Substitutions in a minibinder against a Peptococcus phage tail assembly chaperone

The target is the phage tail assembly chaperone protein (TAC) from Peptococcus.

Target sequence: MKTIELKKSTLEFDIAGTTYTIDLADEQIKKYLTFLENLTADGQLLAERQDAAVVEDSRDMIIQAFDVFFGEGSGKNLYDTCGRSAYVALDVLAQVVDELTAHIGDTASARFNKYLGK

Starting binder sequence: SDEEEIIGIMRYFLVIKMKLLEFRLKEVENSDDSDEEYKKKTIKEIREEMRPVKERIKEAEEKLQ

Predicted structure:
């Protein structure tokens, strides 16, 4: 009898004592990378604004990002955990993105790069 | 202040954009794609996109000091 061990297909984060999990199925990775492209384009437009709505719009984008990565409902929970501060939540999001892209780059082949609109 | 908070938020979005650009650059550089001219052009385009983002991050950091 031969046993084949399954590699882990999730990425887990401990954020303030709660575990959040990113599903790394191939279709989910495509979704995350596409979403990140849109997020950075929208964030670049925000970087050109100086009005008070920047904070509110940033909050909404951050909550959406967490919902995309961790599942619906996660974004509001994380925003509340971050003291309802868009700045603190963004710091968390930047760290999640850093770890996610590092993990994909370590385990993913060049084939995922072809899905980012080569 | 409100101004500092907005600048800090903008800085983090730019940092996230840099992370994504760095990921794209690494994936292209490590690609075994046989079209070397396409690869060189793509690397150049990514680096040109990175430069203004780096400059804006530095400007934001200076304002937050």
């Amino acid at each position: 009898m031969k046993t084949i061990e399954l590699k882990k297909s999730t990425l887990e984060f401990d954020i303030a004592g709660t575990t959040y999990t990113i599903d790394l199925a191939d279709e989910q990775i495509k979704k995350y990378l596409t979403f990140l492209e849109n997020l950075t384009a929208d964030g670049q437009l925000l970087a050109e604004r100086q009005d008070a709505a920047v904070v509110e719009d940033s909050r909404d984008m951050i909550i959406q990002a967490f919902d995309v990565f961790f599942g619906e409902g996660s974004g509001k929970n994380l925003y509340d955990t971050c003291g309802r501060s868009a700045y603190v939540a963004l710091d968390v999001l930047a760290q999640v993105v850093d770890e996610l892209t590092a993990h994909i780059g370590d385990t993913a082949s060049a084939r995922f790069n072809k899905y980012l609109g080569k | 202040s409100d101004e500092e908070e907005i600048i800090g938020i903008m800085r983090y979005f730019l940092v996230i954009k840099m992370k994504l650009l760095e990921f794209r650059l690494k994936e292209v550089e490590n690609s075994d794609d046989s079209d070397e001219e396409y690869k060189k052009k793509t690397i150049k385009e990514i680096r040109e996109e990175m430069r203004p983002v780096k400059e804006r991050i530095k400007e934001a950091e200076e304002k937050l000091q």

All structures and binding outcomes here are computed predictions, with no experimental measurement behind them.

The first design makes the substitution Arg24Lys in the binder's first helix, and is predicted to bind more avidly than the starting sequence. Arg24 only grazes the target's Glu37, whereas Lys24 forms a salt bridge with it. The charge is unchanged, so the gain probably comes from better placement of that charge. This design becomes the baseline.

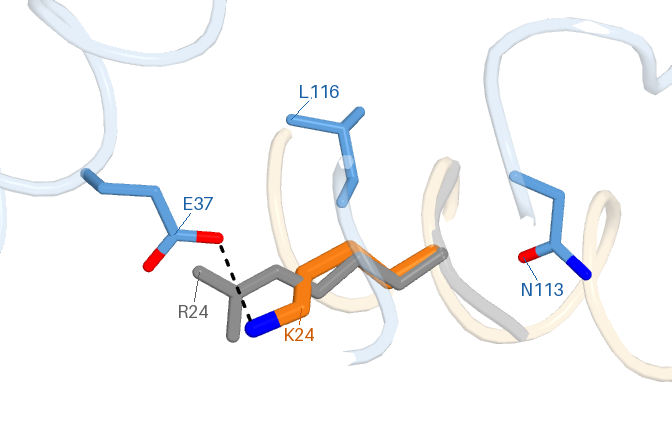
Arg24Lys near target Glu37, Asn113 and Leu116, with the old side chain gray, the new one orange and target residues blue. Here and below, any dashes link polar atoms that lie close in one sampled model; the text follows the consensus of the predictions, so the two can differ.

Leu20Phe sits one helical turn away, and predicted affinity improves. Leu20 lies against target Leu36 and Glu37; the phenylalanine keeps both and also reaches Thr40 and Leu116, suggesting that the larger ring fills spare room. Elsewhere, binder Arg56 gains a salt bridge to target Glu48, while binder Lys26 loses one to target Asp106. Phe20 is carried forward.

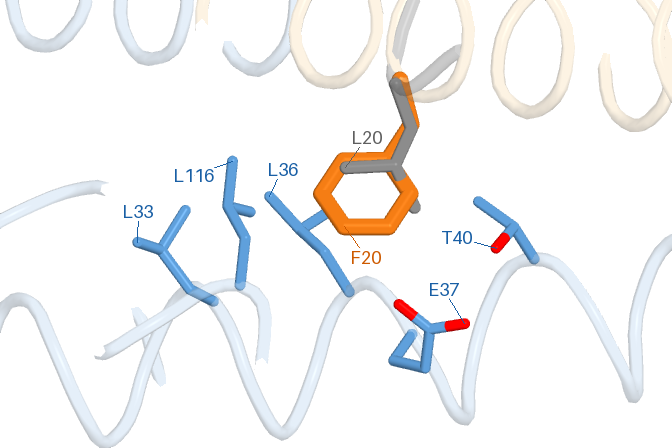
Leu20Phe with target Leu33, Leu36, Glu37, Thr40 and Leu116.

Following Phe13Trp and Glu27Met together, the modelled complex is more stable. Phe13 occupies a largely hydrophobic pocket formed by target Gly43, Leu46, Ser58, Met61 and Leu90. Tryptophan extends the contact to Leu39 and Ile62, and its ring NH allows a hydrogen bond to Ser58. Met27 stays against target Leu116, as the glutamate did, and adds a backbone hydrogen bond to Asn113. Binder Lys17 now touches target Gln44, and Lys26 recovers its salt bridge. Fuller occupation of the pocket is a plausible cause, though this design cannot separate the two substitutions. Both enter the baseline.

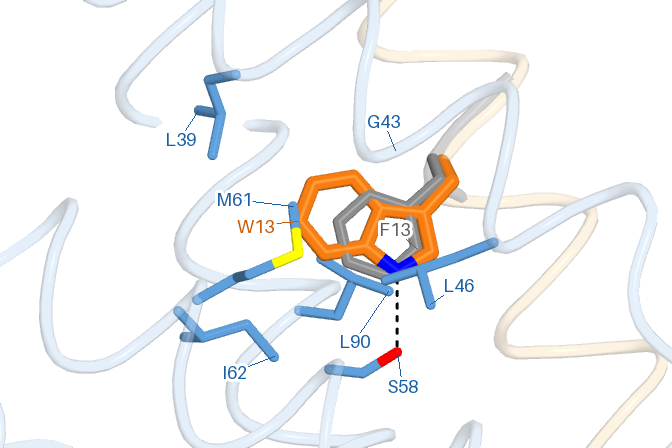
Phe13Trp with target Leu39, Gly43, Leu46, Ser58, Met61, Ile62 and Leu90.

Set against that baseline, the design with Tyr12Glu and Lys58Glu ranks about equally for predicted binding. Tyr12 rests on target Tyr87, Leu90 and Asp91 and hydrogen-bonds to the aspartate. Glu12 still touches Tyr87 and Leu90, but loses the bond and brings a negative charge close to Asp91, apparently at little cost. Binder position 58, in the second helix, has no lasting target contact either way. Neither substitution is kept.

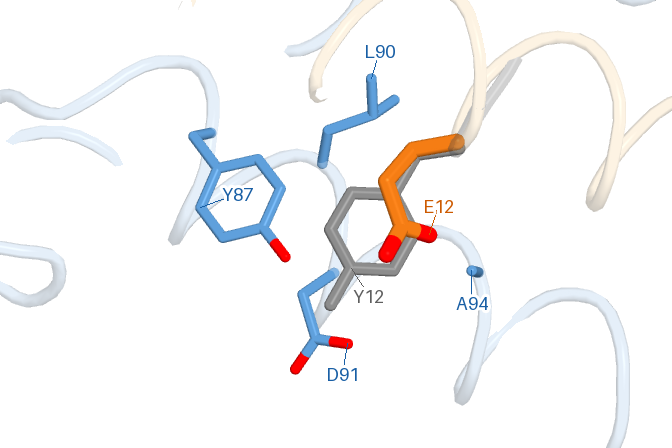
Tyr12Glu with target Tyr87, Leu90, Asp91 and Ala94.

Trp13Val seems to diminish predicted affinity sharply. The binder can no longer be placed on the target with confidence, so there are no new contacts to compare. Valine is hydrophobic but short, and presumably leaves much of the tryptophan's pocket empty. Trp13 stays.

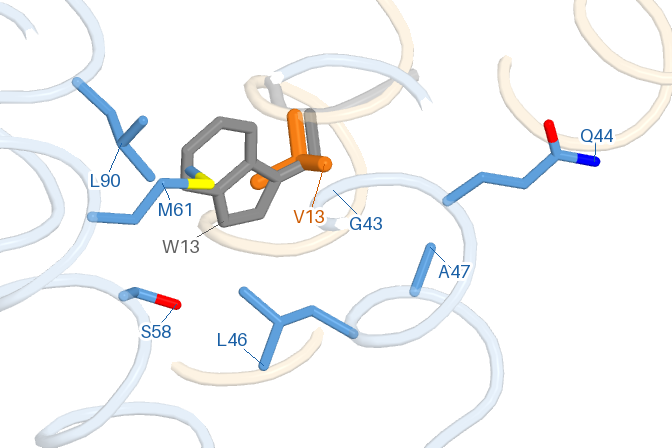
Trp13Val with target Gly43, Gln44, Leu46, Ala47, Ser58, Met61 and Leu90.

The Arg56Gln design is expected to bind about as well as the baseline. From the binder's second helix, Arg56 forms a salt bridge with target Glu48 and a hydrogen bond to the backbone of Ala47. The shorter, neutral glutamine merely brushes Gln44 and Glu48. The arginine's bonds therefore seem to add little, perhaps because water competes for them. The baseline is unchanged.

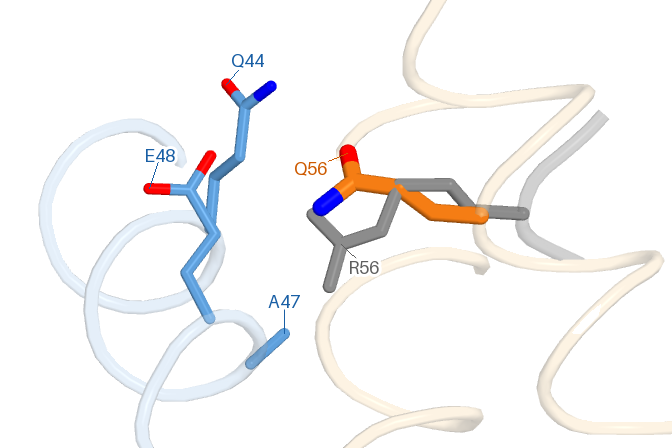
Arg56Gln with target Gln44, Ala47 and Glu48.

With Asp2Glu, at the binder's N-terminal end, predicted affinity is maintained. Asp2 has no persistent contact with the target, and the slightly longer glutamate just reaches target Ala52. So light a touch, with no change of charge, is unlikely to matter. It is not adopted.

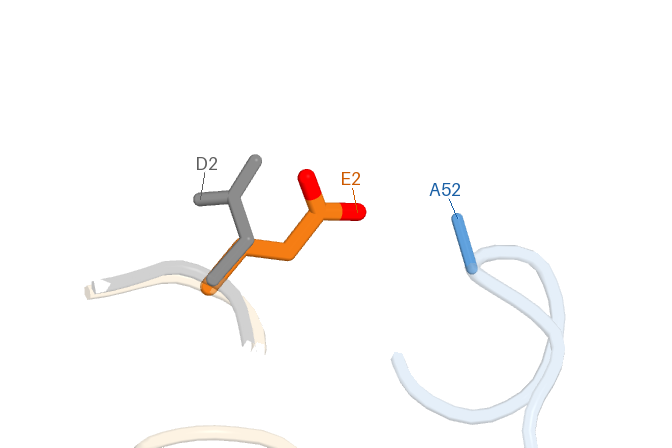
Asp2Glu beside target Ala52.

After Gly8Met and Tyr12Glu, the modelled complex is about equally stable. Methionine lies against target Tyr87, which Gly8 hardly meets. Glu12 keeps only its contact with target Leu90 and again sits close to the like-charged Asp91. Binder Ile16, Lys17 and Phe23 also lose some packing. Since Tyr12Glu made little difference earlier, the new methionine contact probably offers little either. Both are set aside.

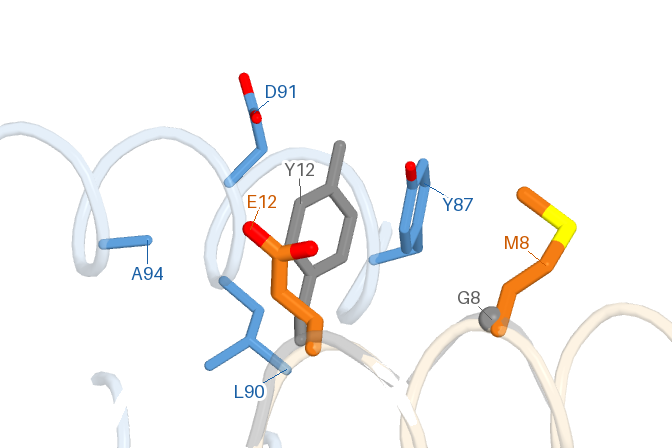
Tyr12Glu and Gly8Met with target Tyr87, Leu90, Asp91 and Ala94.

The design combining Glu5Phe and Ile16Ser ranks below the baseline for predicted binding. Phe5 settles against target Val55 and Tyr87, which the glutamate only skims. Ile16 fits a hydrophobic patch of target Leu90, Leu93, Ala94 and Val97, whereas the small, polar serine makes only faint contact with Thr40 and Ala94. Binder Ile9 and Phe23 lose some packing too, and the Lys26 salt bridge disappears. Uncovering the patch is the likelier cause, although neither substitution is tested alone. The pair is discarded.

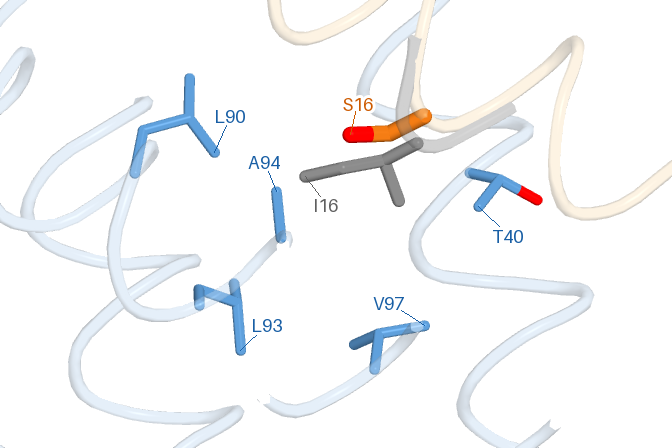
Ile16Ser with target Thr40, Leu90, Leu93, Ala94 and Val97.

Glu5Gln with Phe20Tyr appears to leave predicted affinity intact. Position 5 remains marginal, with the glutamine just touching target Val55. Tyr20 preserves the ring's contacts with target Leu36, Glu37 and Thr40 and adds a hydrogen bond to Glu37. That bond brings no evident benefit, which suggests that the aromatic ring is what counts here. The baseline retains Glu5 and Phe20.

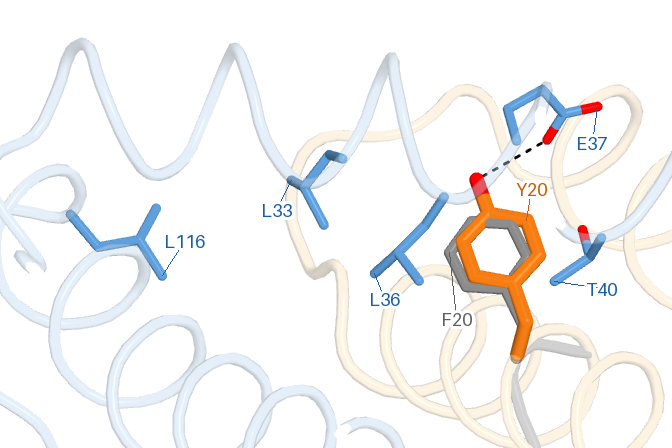
Phe20Tyr with target Leu33, Leu36, Glu37, Thr40 and Leu116.

The Arg47Lys design is predicted to bind about as avidly as the baseline. Neither side chain at this position in the binder's second helix makes sustained contact with the target, so the exchange has no obvious way to affect the interface. Arg47 stays.

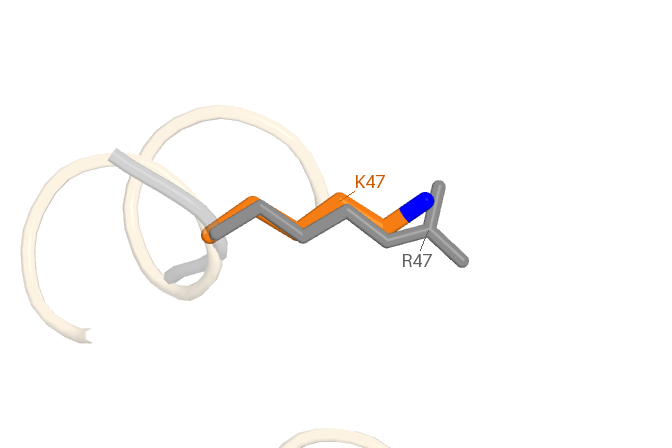
Arg47Lys, with no target residue near enough to be drawn.

For Lys17Leu, predicted affinity holds level. Leucine lies against target Thr40 and Gln44 just as the lysine does, implying that a hydrocarbon stretch is enough and the charge is dispensable. Further along the helix, binder Phe23 and Lys24 lose contact with target Leu116, and Met27 loses its bond to Asn113, without apparent penalty. The substitution is not kept.

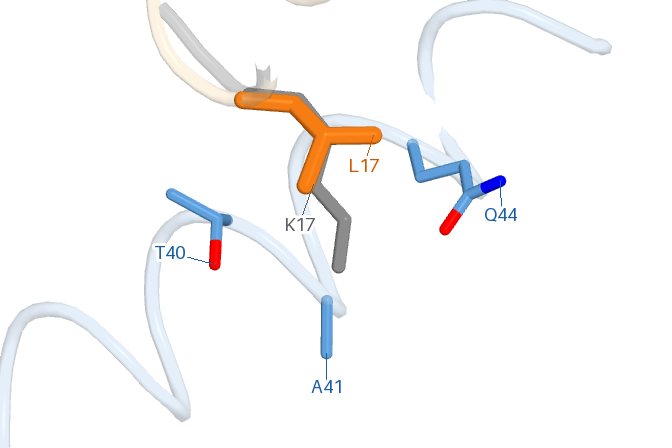
Lys17Leu with target Thr40, Ala41 and Gln44.

With Gly8Met and Trp13Tyr, the complex is predicted to be less stable. Met8 again meets target Tyr87. Tyr13 hydrogen-bonds to both the side chain and backbone of target Ser58, but lacks tryptophan's contacts with Leu39 and Ile62. Smaller shifts occur at binder Ile9, Tyr12, Lys17 and Phe23. Met8 was tolerated in an earlier pair, so suspicion falls on the tyrosine: extra hydrogen bonding seems not to make up for a less completely filled pocket. Neither is carried forward.

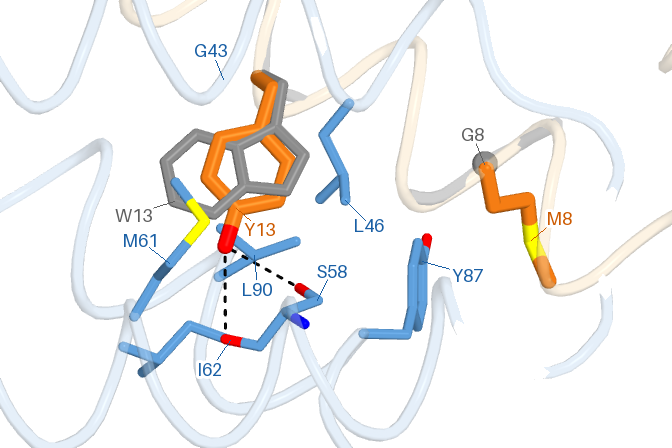
Trp13Tyr and Gly8Met with target Gly43, Leu46, Ser58, Met61, Ile62, Tyr87 and Leu90.

Tyr12Ala ranks level with the baseline for predicted binding. Alanine still touches target Leu90 but gives up the contact with Tyr87 and the hydrogen bond to Asp91. Together with the glutamate designs, this indicates that the tyrosine contributes little despite its good fit. The baseline is unchanged.

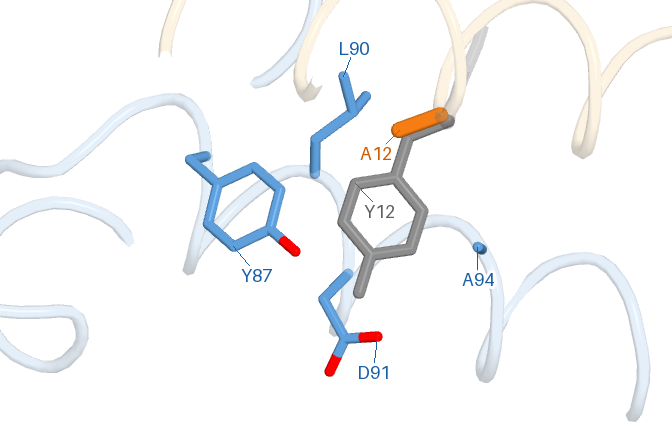
Tyr12Ala with target Tyr87, Leu90, Asp91 and Ala94.

Ile6Val with Lys26Val seems to preserve predicted affinity. Ile6 lightly touches the target's Arg49 to Ala52 stretch and Val55, and valine keeps only the last of these. Val26 gives up the lysine's contact with target Gly105 and its salt bridge to Asp106, while binder Arg56 gains contact with target Ala47. The salt bridge has come and gone in other designs, consistent with a weak interaction. Neither valine is adopted.

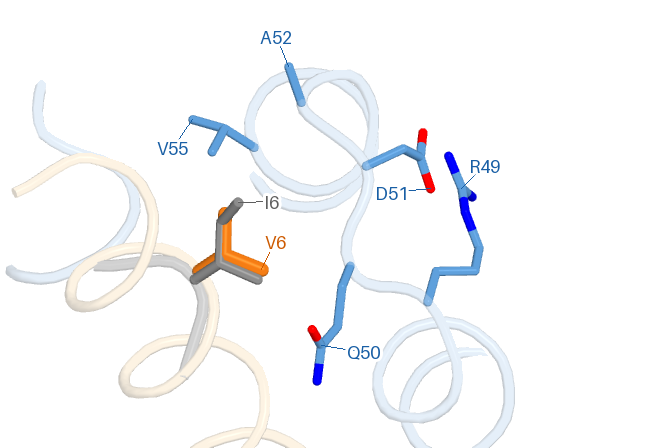
Ile6Val with target Arg49, Gln50, Asp51, Ala52 and Val55.

The Met27Asn design is expected to bind about as well as the baseline. Asparagine remains against target Leu116, but the backbone hydrogen bond to Asn113 is lost, as is the salt bridge from binder Lys26. Methionine thus looks replaceable, which points to Trp13 as the main source of their joint gain without proving it. Met27 stays.

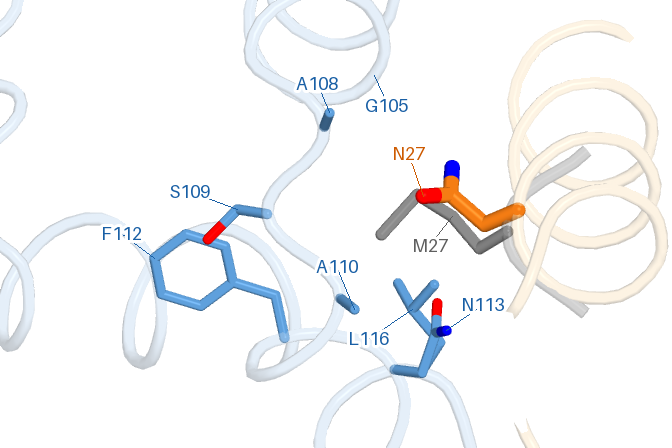
Met27Asn with target Gly105, Ala108, Ser109, Ala110, Phe112, Asn113 and Leu116.

The best design overall carries Phe13Trp, Leu20Phe, Arg24Lys and Glu27Met. It is predicted to bind far better than the starting sequence, and its interface is modelled with confidence.

Final binder sequence: SDEEEIIGIMRYWLVIKMKFLEFKLKMVENSDDSDEEYKKKTIKEIREEMRPVKERIKEAEEKLQ

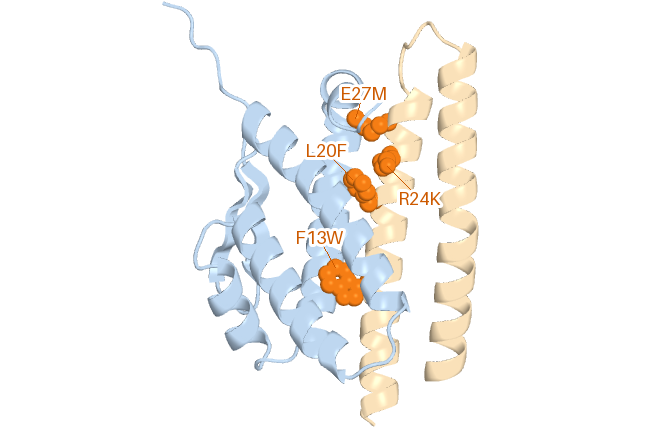
The final complex, with the target pale blue, the binder pale orange and side chains that differ from the start shown as orange spheres.

The predictions favor a binder that lays large hydrophobic side chains along one face of its first helix. Position 13 does best with tryptophan, filling the target pocket from Leu39 to Ile62 and hydrogen-bonding to Ser58. Position 16 appears to need a hydrophobic residue such as isoleucine against target Leu90, Leu93, Ala94 and Val97. Position 20 favors an aromatic ring, phenylalanine or tyrosine, over target Leu36, Glu37 and Thr40, and position 24 favors lysine over arginine for pairing with Glu37. Binder Ile9, Met10, Leu14 and Phe23 add further packing, and Lys19 pairs with target Asp98, but none of these is varied here.

Binder positions 12, 17, 26, 27 and 56 tolerate the replacements tried, and added contacts near the N-terminus bring no predicted gain. The changes to avoid are a smaller side chain at position 13, even one offering more hydrogen bonds, and probably a small polar residue at position 16.